# Nanobody variants against the SynChlorMet cassette protein ScmD

A surface that mixes acidic and hydrophobic residues poses a chemical problem. Covering its nonpolar side chains is favorable, but stripping water from nearby carboxylates and backbone groups is costly unless they find new partners. The site considered here, on the SynChlorMet cassette protein ScmD from Methanomicrobiales, is such a surface, spread over helices, strands and loops. Everything said here about structures and binding comes from computational prediction rather than measurement.

The target sequence: MTNQISIPTPGSQISLREEFDDWALLFNPDTGKAVGLTPTGVTIWKSLNEGKDLNGIIAQIQDEYENLPDDLTEDIKNFLDQIVRLGYAQVR

The starting binder, a nanobody (VHH): QLQLVESGGGLVQAGGSLRLSCTASGRPYAMGWFRQGPGKEREFVALIDWISGRTYYADSVKGRFTISRDNAKNTLYLQMNSLKSEDTAVYYCAATANFFDPRGPFAYWGKGTRVTVSS

Modelled complex:
């Protein structure tokens, strides 16, 4: 029934290192590169590792925050697309 | 290209208050304040996740500083109360334009605004 958007799977080699109360680094040992995650980005990344789909990711963010922007879904999709493009996650 | 412009720095006596502002040229996903004191490394001060509005503070400023935002103006604020001489620093606004930053923790930085707290 639901048009499923392909949710990427985090690479098993990718590590998350929380550095402040509010953001973290994702490190890819295959490239030697890291990216910094915002607090909402950390929530999304952890949700992916827990196997949540797009609706589950949205629900997790909604449970943690109030007054979220109407375009949250598009922002999440952009994030998912970028972590695939940069090699932190894969789509089947 | 996100451009950040800070303002509001100045000279203030210990115990005083000062409010910093930072205007972004477009919508950020997170913004924060960092500072660098004389002879010290740059350190985290406060952060707001722009999407959720959730705020985070370094222990050294909790209870004294308040970060806030105005979404309509893409403007970040730092209200600094009960200032101490150790708060003397150049304060930098920083931001990311997505939930992550491919260049590291934060890609976009302002030029800084100087705060001097006299004892």
């Amino acid at each position: 029934m639901t048009n499923q958007i392909s949710i990427p799977t985090p690479g098993s080699q990718i590590s998350l290192r929380e550095e402040f109360d509010d953001w973290a680094l994702l490190f890819n040992p295959d490239t030697g590169k890291a990216v910094g995650l915002t607090p909402t980005g950390v929530t999304i990344w952890k949700s992916l590792n827990e196997g949540k789909d797009l609706n589950g990711i949205i629900a997790q963010i909604q449970d943690e925050y109030e007054n979220l922007p109407d375009d949250l879904t598009e922002d999440i999709k952009n994030f998912l697309d970028q972590i695939v493009r940069l090699g932190y996650a894969q789509v089947r | 290209q996100l451009q950040l412009v800070e303002s509001g720095g100045g000279l203030v006596q210990a115990g005083g208050s000062l409010r910093l502002s930072c205007t972004a040229s477009g919508r950020p996903y997170a913004m924060g304040w960092f500072r660098q004191g004389p002879g010290k490394e740059r350190e985290f001060v406060a952060l707001i996740d722009w999407i959720s509005g959730r705020t985070y503070y370094a222990d050294s400023v909790k209870g004294r500083f308040t970060i806030s935002r105005d979404n309509a103006k893409n403007t970040l604020y730092l209200q600094m109360n009960s200032l101490k001489s150790e708060d003397t620093a150049v304060y930098y606004c920083a931001a990311t334009a997505n939930f992550f930053d491919p260049r590291g923790p934060f890609a976009y930085w302002g030029k800084g605004t100087r705060v001097t707290v006299s004892s």

Residues are numbered sequentially along each chain, not by an antibody convention. Each variant is compared with the parent, the best design up to that point. The nanobody's three binding loops are called CDR1, CDR2 and CDR3.

## P102→Q

The CDR3 replacement P102→Q is predicted to be deleterious. Glutamine adds a polar amide and frees a backbone that proline restrains. Neither this variant nor the starting design has a reliable placement on the target, so contacts cannot explain the difference. The starting design remains the parent.

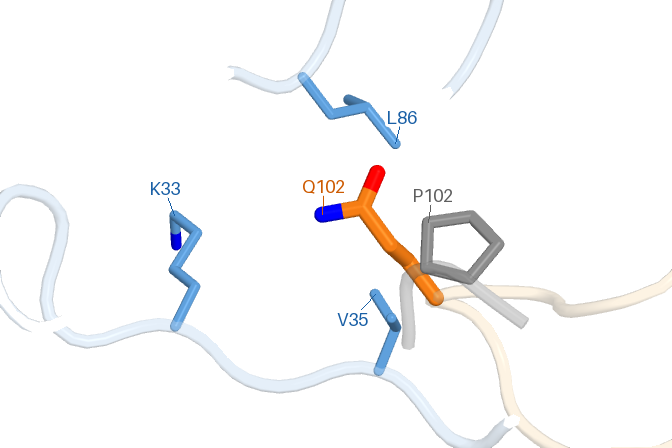
P102→Q near target K33, V35 and L86, with the old side chain in gray, the new one in orange and target residues in blue. Here and below, any dashes link polar atoms that lie close in one sampled model; the text follows the consensus of the predictions, so the two can differ.

## S52→L

With S52→L in CDR2, the nanobody is less likely to bind, by the model. A small hydroxyl side chain gives way to a larger hydrocarbon. The complex is uncertain before and after, which leaves the cause open, and serine stays.

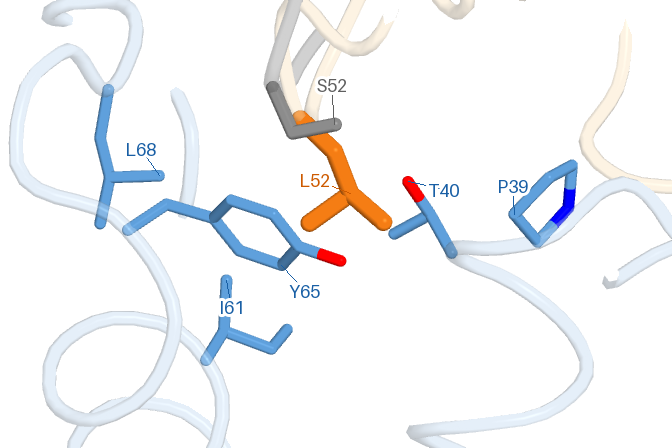
S52→L with target P39, T40, I61, Y65 and L68.

## D49→T

D49→T, also in CDR2, is inferior by the score and is not kept. Threonine removes a negative charge and branches close to the backbone. Again, neither structure is dependable enough to tie the result to an interaction.

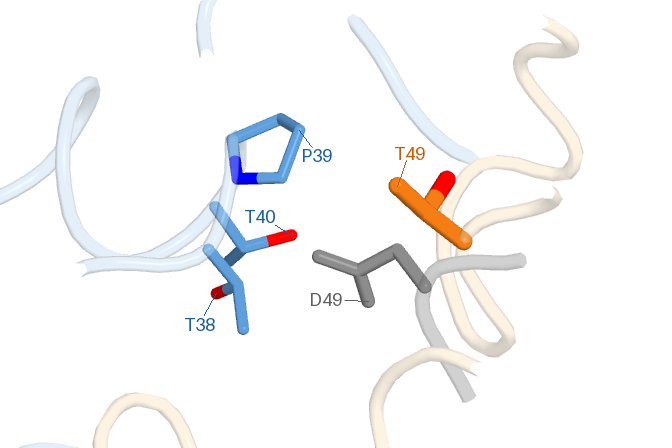
D49→T beside target T38, P39 and T40.

## Y56→V

Y56→V, at the end of CDR2, is predicted to be neutral. Unlike the parent, this variant takes a defined position, with valine against target F20, D21 and W23. A small hydrophobic group is a reasonable neighbor for aromatic rings, but these contacts bring no overall advantage, and the parent keeps tyrosine.

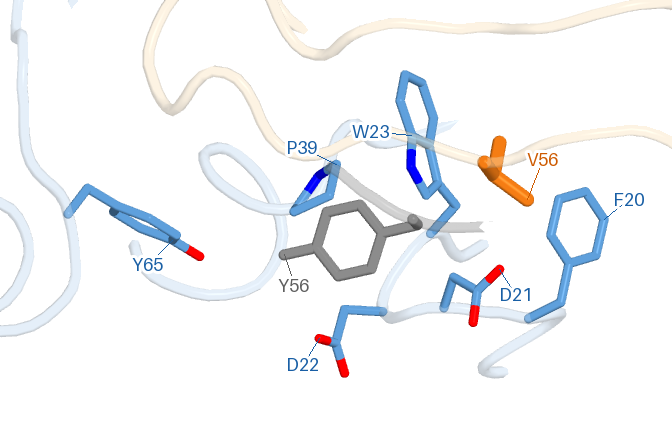
Y56→V with target residues including F20, D21, D22 and W23.

## R54→W

The CDR2 replacement R54→W leaves predicted binding about the same. Exchanging a flexible cation for a broad aromatic ring is a substantial chemical change, yet the model places neither version with confidence. The tie therefore says little about this position, and arginine is retained.

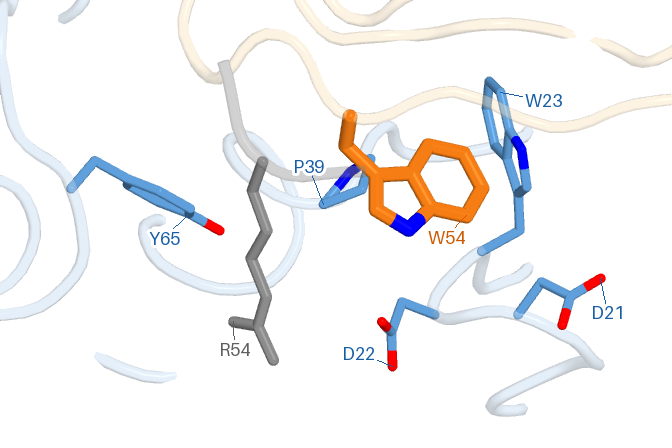
R54→W near target D21, D22, W23, P39 and Y65.

## A97→S

A97→S in CDR3 is predicted to boost binding greatly. The nanobody now adopts a defined pose, although the serine itself makes no persistent contact with the target.

Direct contacts thus do not explain the gain. Serine differs from alanine by only a hydroxyl, which may favor a loop conformation suited to the site, perhaps through hydrogen bonding within the binder. This variant becomes the parent.

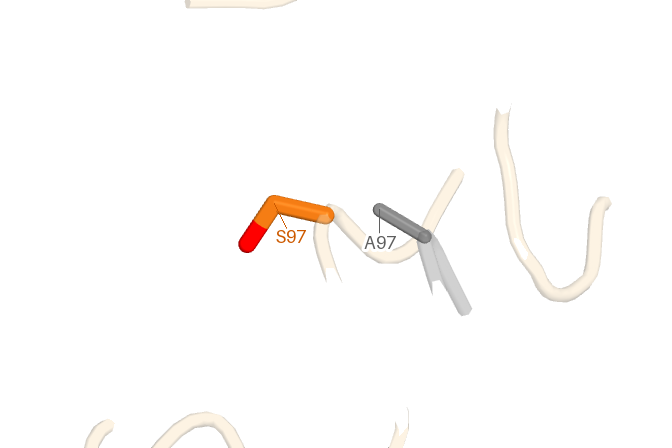
A97→S, with no target residue near enough to be drawn.

## F100→L

F100→L, further along CDR3, is predicted to be beneficial. The phenylalanine only grazes V35 and L37 on a target strand, whereas leucine settles against V35.

The interface also changes elsewhere. Binder Y29 gains a hydrogen bond to target D75, binder N98 gains one to target Q82, and the backbone of binder F99 pairs with that of target T38. Meanwhile, binder I51 leaves target D75, and binder R69 loses its hydrogen bond to the backbone of target N67. A plausible reading is that the smaller, still hydrophobic leucine lets CDR3 seat better along the strand. The parent now carries A97→S/F100→L.

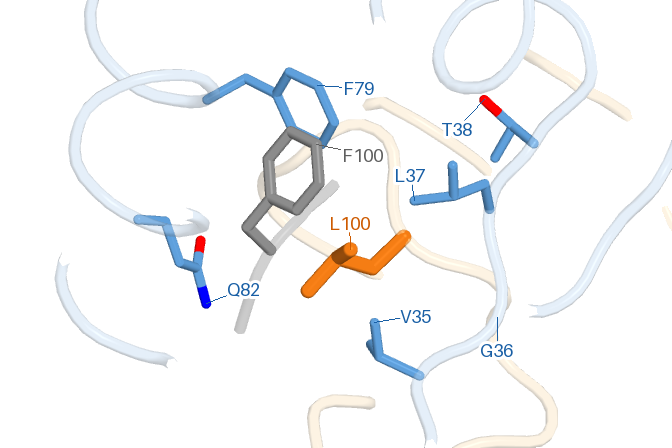
F100→L with target V35, G36, L37, T38, F79 and Q82, the old binder superimposed on the new pose.

## R54→S

By the score, R54→S is level with the parent. Arginine forms a salt bridge with target D22 and lies against P39, while serine keeps only the P39 contact. The salt bridge appears to add little net benefit, as often happens when water competes for both charges. The replacement is not carried forward.

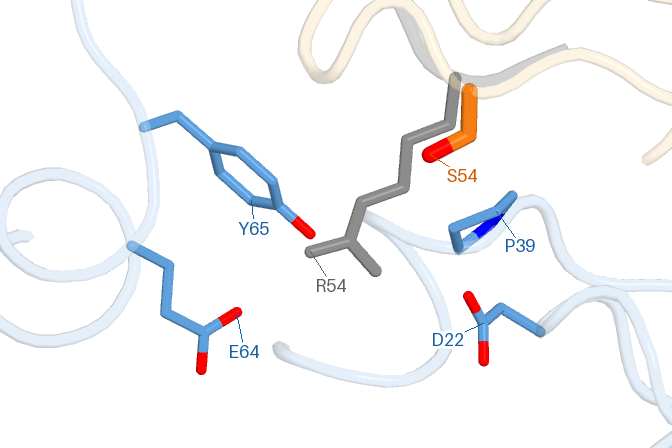
R54→S with target D22, P39, E64 and Y65.

## S52→T

S52→T is predicted to be neutral. Both residues rest against target Y65, and threonine preserves the hydroxyl while adding a methyl group. Nearby, binder D49 trades packing against target T38 for a hydrogen bond to it, and binder R54 gains packing against target D22. These adjustments yield no clear advantage, so the parent is unchanged.

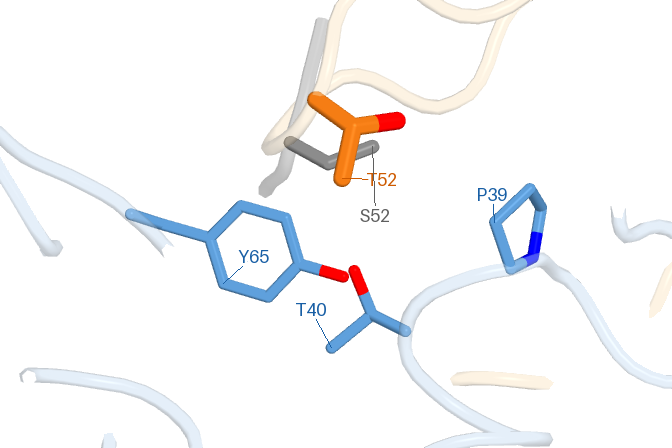
S52→T beside target P39, T40 and Y65.

## F106→N

With F106→N, late in CDR3, the nanobody is about as likely to bind as before, by the model. Phenylalanine makes a hydrophobic contact with L86 on a target helix, whereas the polar asparagine only brushes Q82 and L86. The tolerance suggests that this contact bears little of the load. Phenylalanine stays.

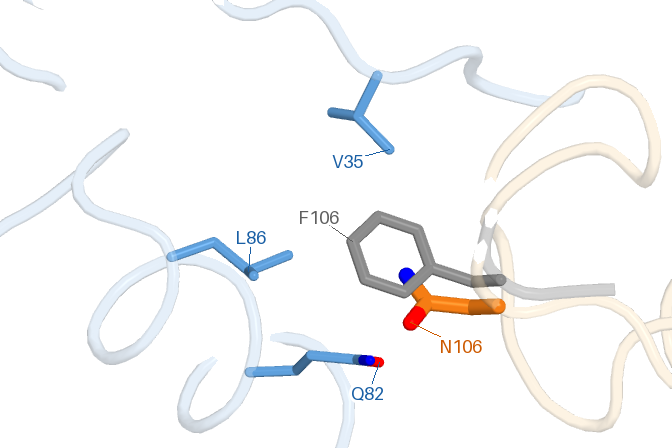
F106→N near target V35, Q82 and L86.

## N98→M

The CDR3 replacement N98→M is predicted to be strongly deleterious. The asparagine hydrogen-bonds to target Q82. Methionine still touches Q82, but it has no side-chain amide, and the bond disappears.

The pose shifts as well. Binder Y29 loses its hydrogen bond to target D75, and binder F99 loses its backbone hydrogen bonding with target T38. Binder I51 returns to target D75, binder R69 again bonds to the backbone of target N67, and the backbone of binder S52 bonds to target T40, but these gains do not compensate. The short, polar asparagine probably helps hold CDR3 in register, and it is retained.

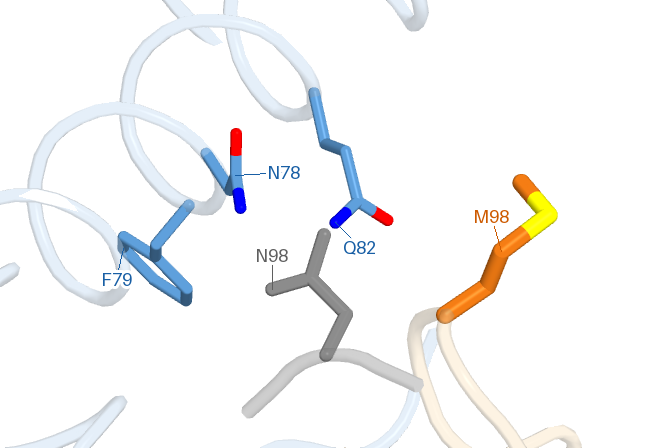
N98→M with target N78, F79 and Q82.

## I51→K

I51→K in CDR2 is far inferior by the score. Isoleucine sits against target T40 and P69. Lysine instead lies along E64 and Y65 and forms a salt bridge with E64. The binder moves, and its D49 loses both its packing against target T38 and its hydrogen bonds to T40.

The new ion pair seems to come at the cost of a more valuable arrangement, so adding positive charge near an acidic surface need not help. The parent keeps isoleucine.

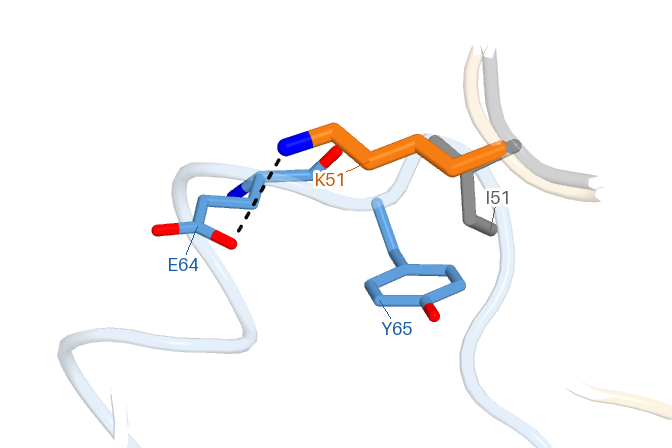
I51→K with target E64 and Y65, the old binder overlaid on the new pose.

## D49→T in the A97→S/F100→L background

In the current parent, D49→T is predicted to diminish binding sharply. The aspartate fits against target W23, T38 and P39 and hydrogen-bonds to both the backbone and the side chain of T40. With threonine, the model no longer finds a reliable placement.

A carboxylate can accept hydrogen bonds from a backbone NH and a hydroxyl together, a geometry that threonine probably cannot reproduce. The same replacement is also unfavorable in the starting design, but only here do the contacts suggest why. Aspartate stays.

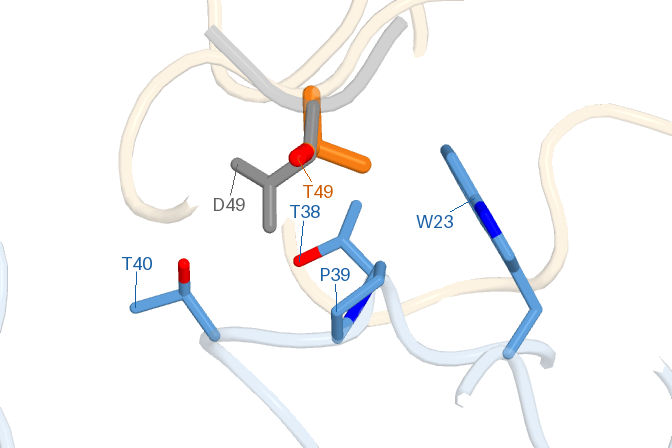
D49→T with target W23, T38, P39 and T40, the variant superimposed on the parent's pose.

## P102→M

P102→M makes the nanobody less likely to bind, by the model. Proline lightly touches target W23, while methionine finds no lasting partner. Binder R54 gains packing against target D22, but packing is lost between binder D49 and target T38, and between binder F106 and target L86.

Since glutamine and methionine both fare worse, proline may matter more for shaping CDR3 than for its own contact. It remains in the parent.

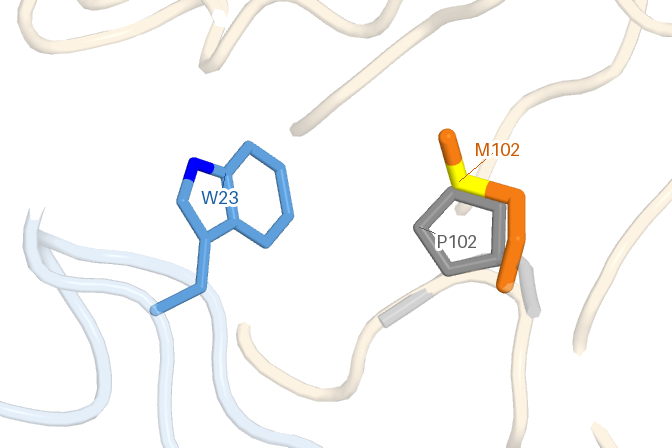
P102→M near target W23.

## R27→Y

The CDR1 replacement R27→Y is superior by the score. Arginine contacts target P69 and forms salt bridges with D71 and D75. Tyrosine keeps the P69 contact and gives up the salt bridges.

Elsewhere, new packing joins binder Y29 to target P69, binder I51 to target L68, and binder R54 to target D22, while binder F99 loses contact with target D75. Aromatic rings often stack well on proline, and a closer fit around this target loop may outweigh the lost charge pairs. The variant becomes the parent.

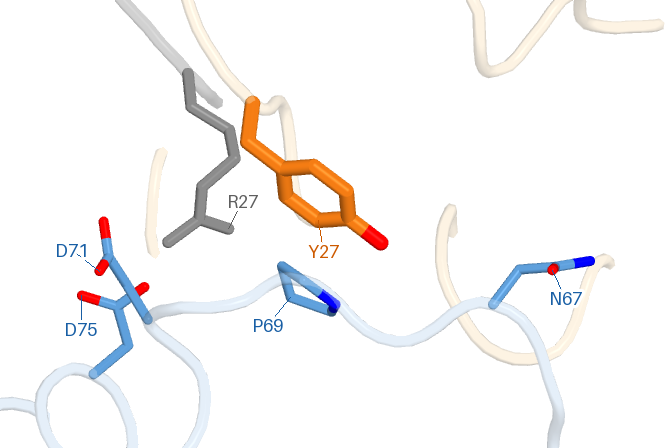
R27→Y with target N67, P69, D71 and D75.

## L47→I

L47→I, just before CDR2, is predicted to be neutral. Either isomer offers a hydrophobic surface to target W23, although binder Y56 loses its own contact with that ring in the variant. The position of the branch seems to matter little overall, and leucine is kept.

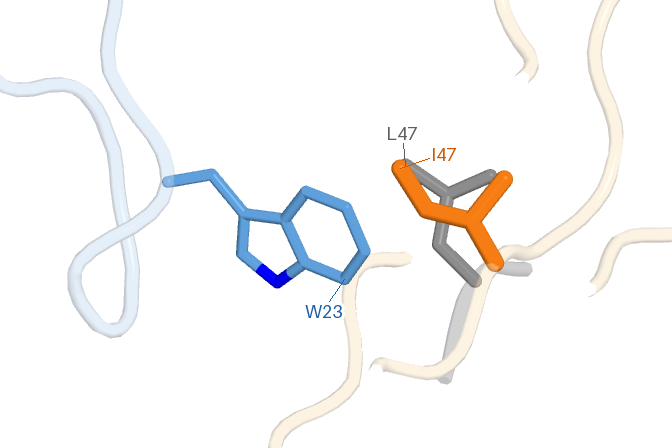
L47→I beside target W23.

## I48→F

At the neighboring position, I48→F is predicted neither to boost nor to diminish binding. Both side chains make only glancing contact with target W23, so the larger ring apparently adds no useful interface. The parent stands.

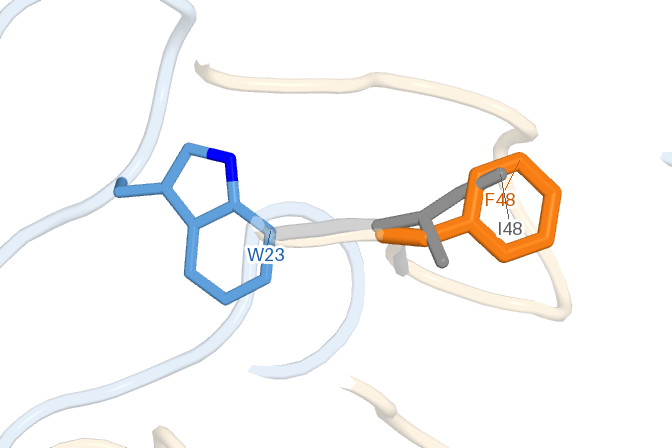
I48→F near target W23.

## The resulting design

The best design of the series is R27→Y/A97→S/F100→L. It is far superior to the starting design by the score, and its interface is predicted with confidence.

Its sequence: QLQLVESGGGLVQAGGSLRLSCTASGYPYAMGWFRQGPGKEREFVALIDWISGRTYYADSVKGRFTISRDNAKNTLYLQMNSLKSEDTAVYYCAATSNFLDPRGPFAYWGKGTRVTVSS

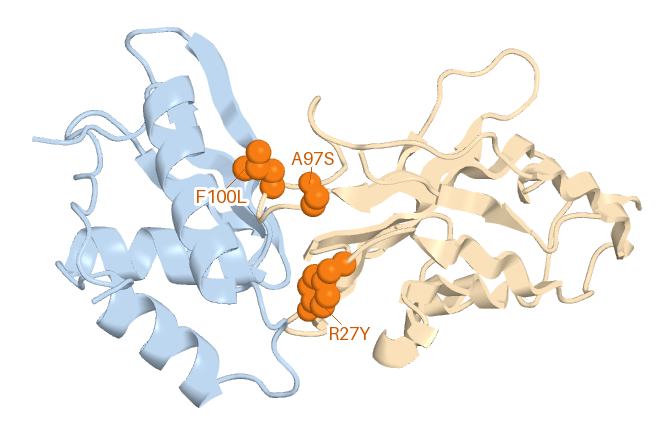
The whole complex, with the target in pale blue, the binder in pale orange and the side chains of R27→Y/A97→S/F100→L as orange spheres.

## What ScmD wants from a binder

The predictions favor a CDR3 that combines backbone pairing with hydrophobic packing. Binder F99 and D101 make main-chain hydrogen bonds with target T38 and G36, respectively, and F99 also nestles among target T40, G41, I44, I76 and F79. These two positions are not varied, so their importance is inferred from the structure. Around them, the model prefers serine to alanine at 97, a hydrogen-bonding asparagine at 98 facing target Q82, leucine to phenylalanine at 100 against target V35 and F79, and proline at 102.

In CDR2, the predictions favor aspartate at 49 to bond with target T40, and a hydrophobic isoleucine at 51 against target T40, Y65 and L68. A small hydroxyl residue suits position 52, and either leucine or isoleucine at 47 covers target W23. In CDR1, the favored design sets tyrosines at 27 and 29 against target P69, with Y29 also hydrogen-bonding to target D75. Binder positions 48, 54 and 106 tolerate the replacements tried, as does 56 in the starting design.

The replacements to avoid, by the model, are above all threonine at 49, lysine at 51 and methionine at 98, followed by loss of the proline at 102 and, in the starting design, leucine at 52. Although the site is acidic, salt bridges are a poor guide to these outcomes. The predictions favor preserving the hydrogen bonds around target T38, T40 and Q82, with well-fitted nonpolar contacts beside them.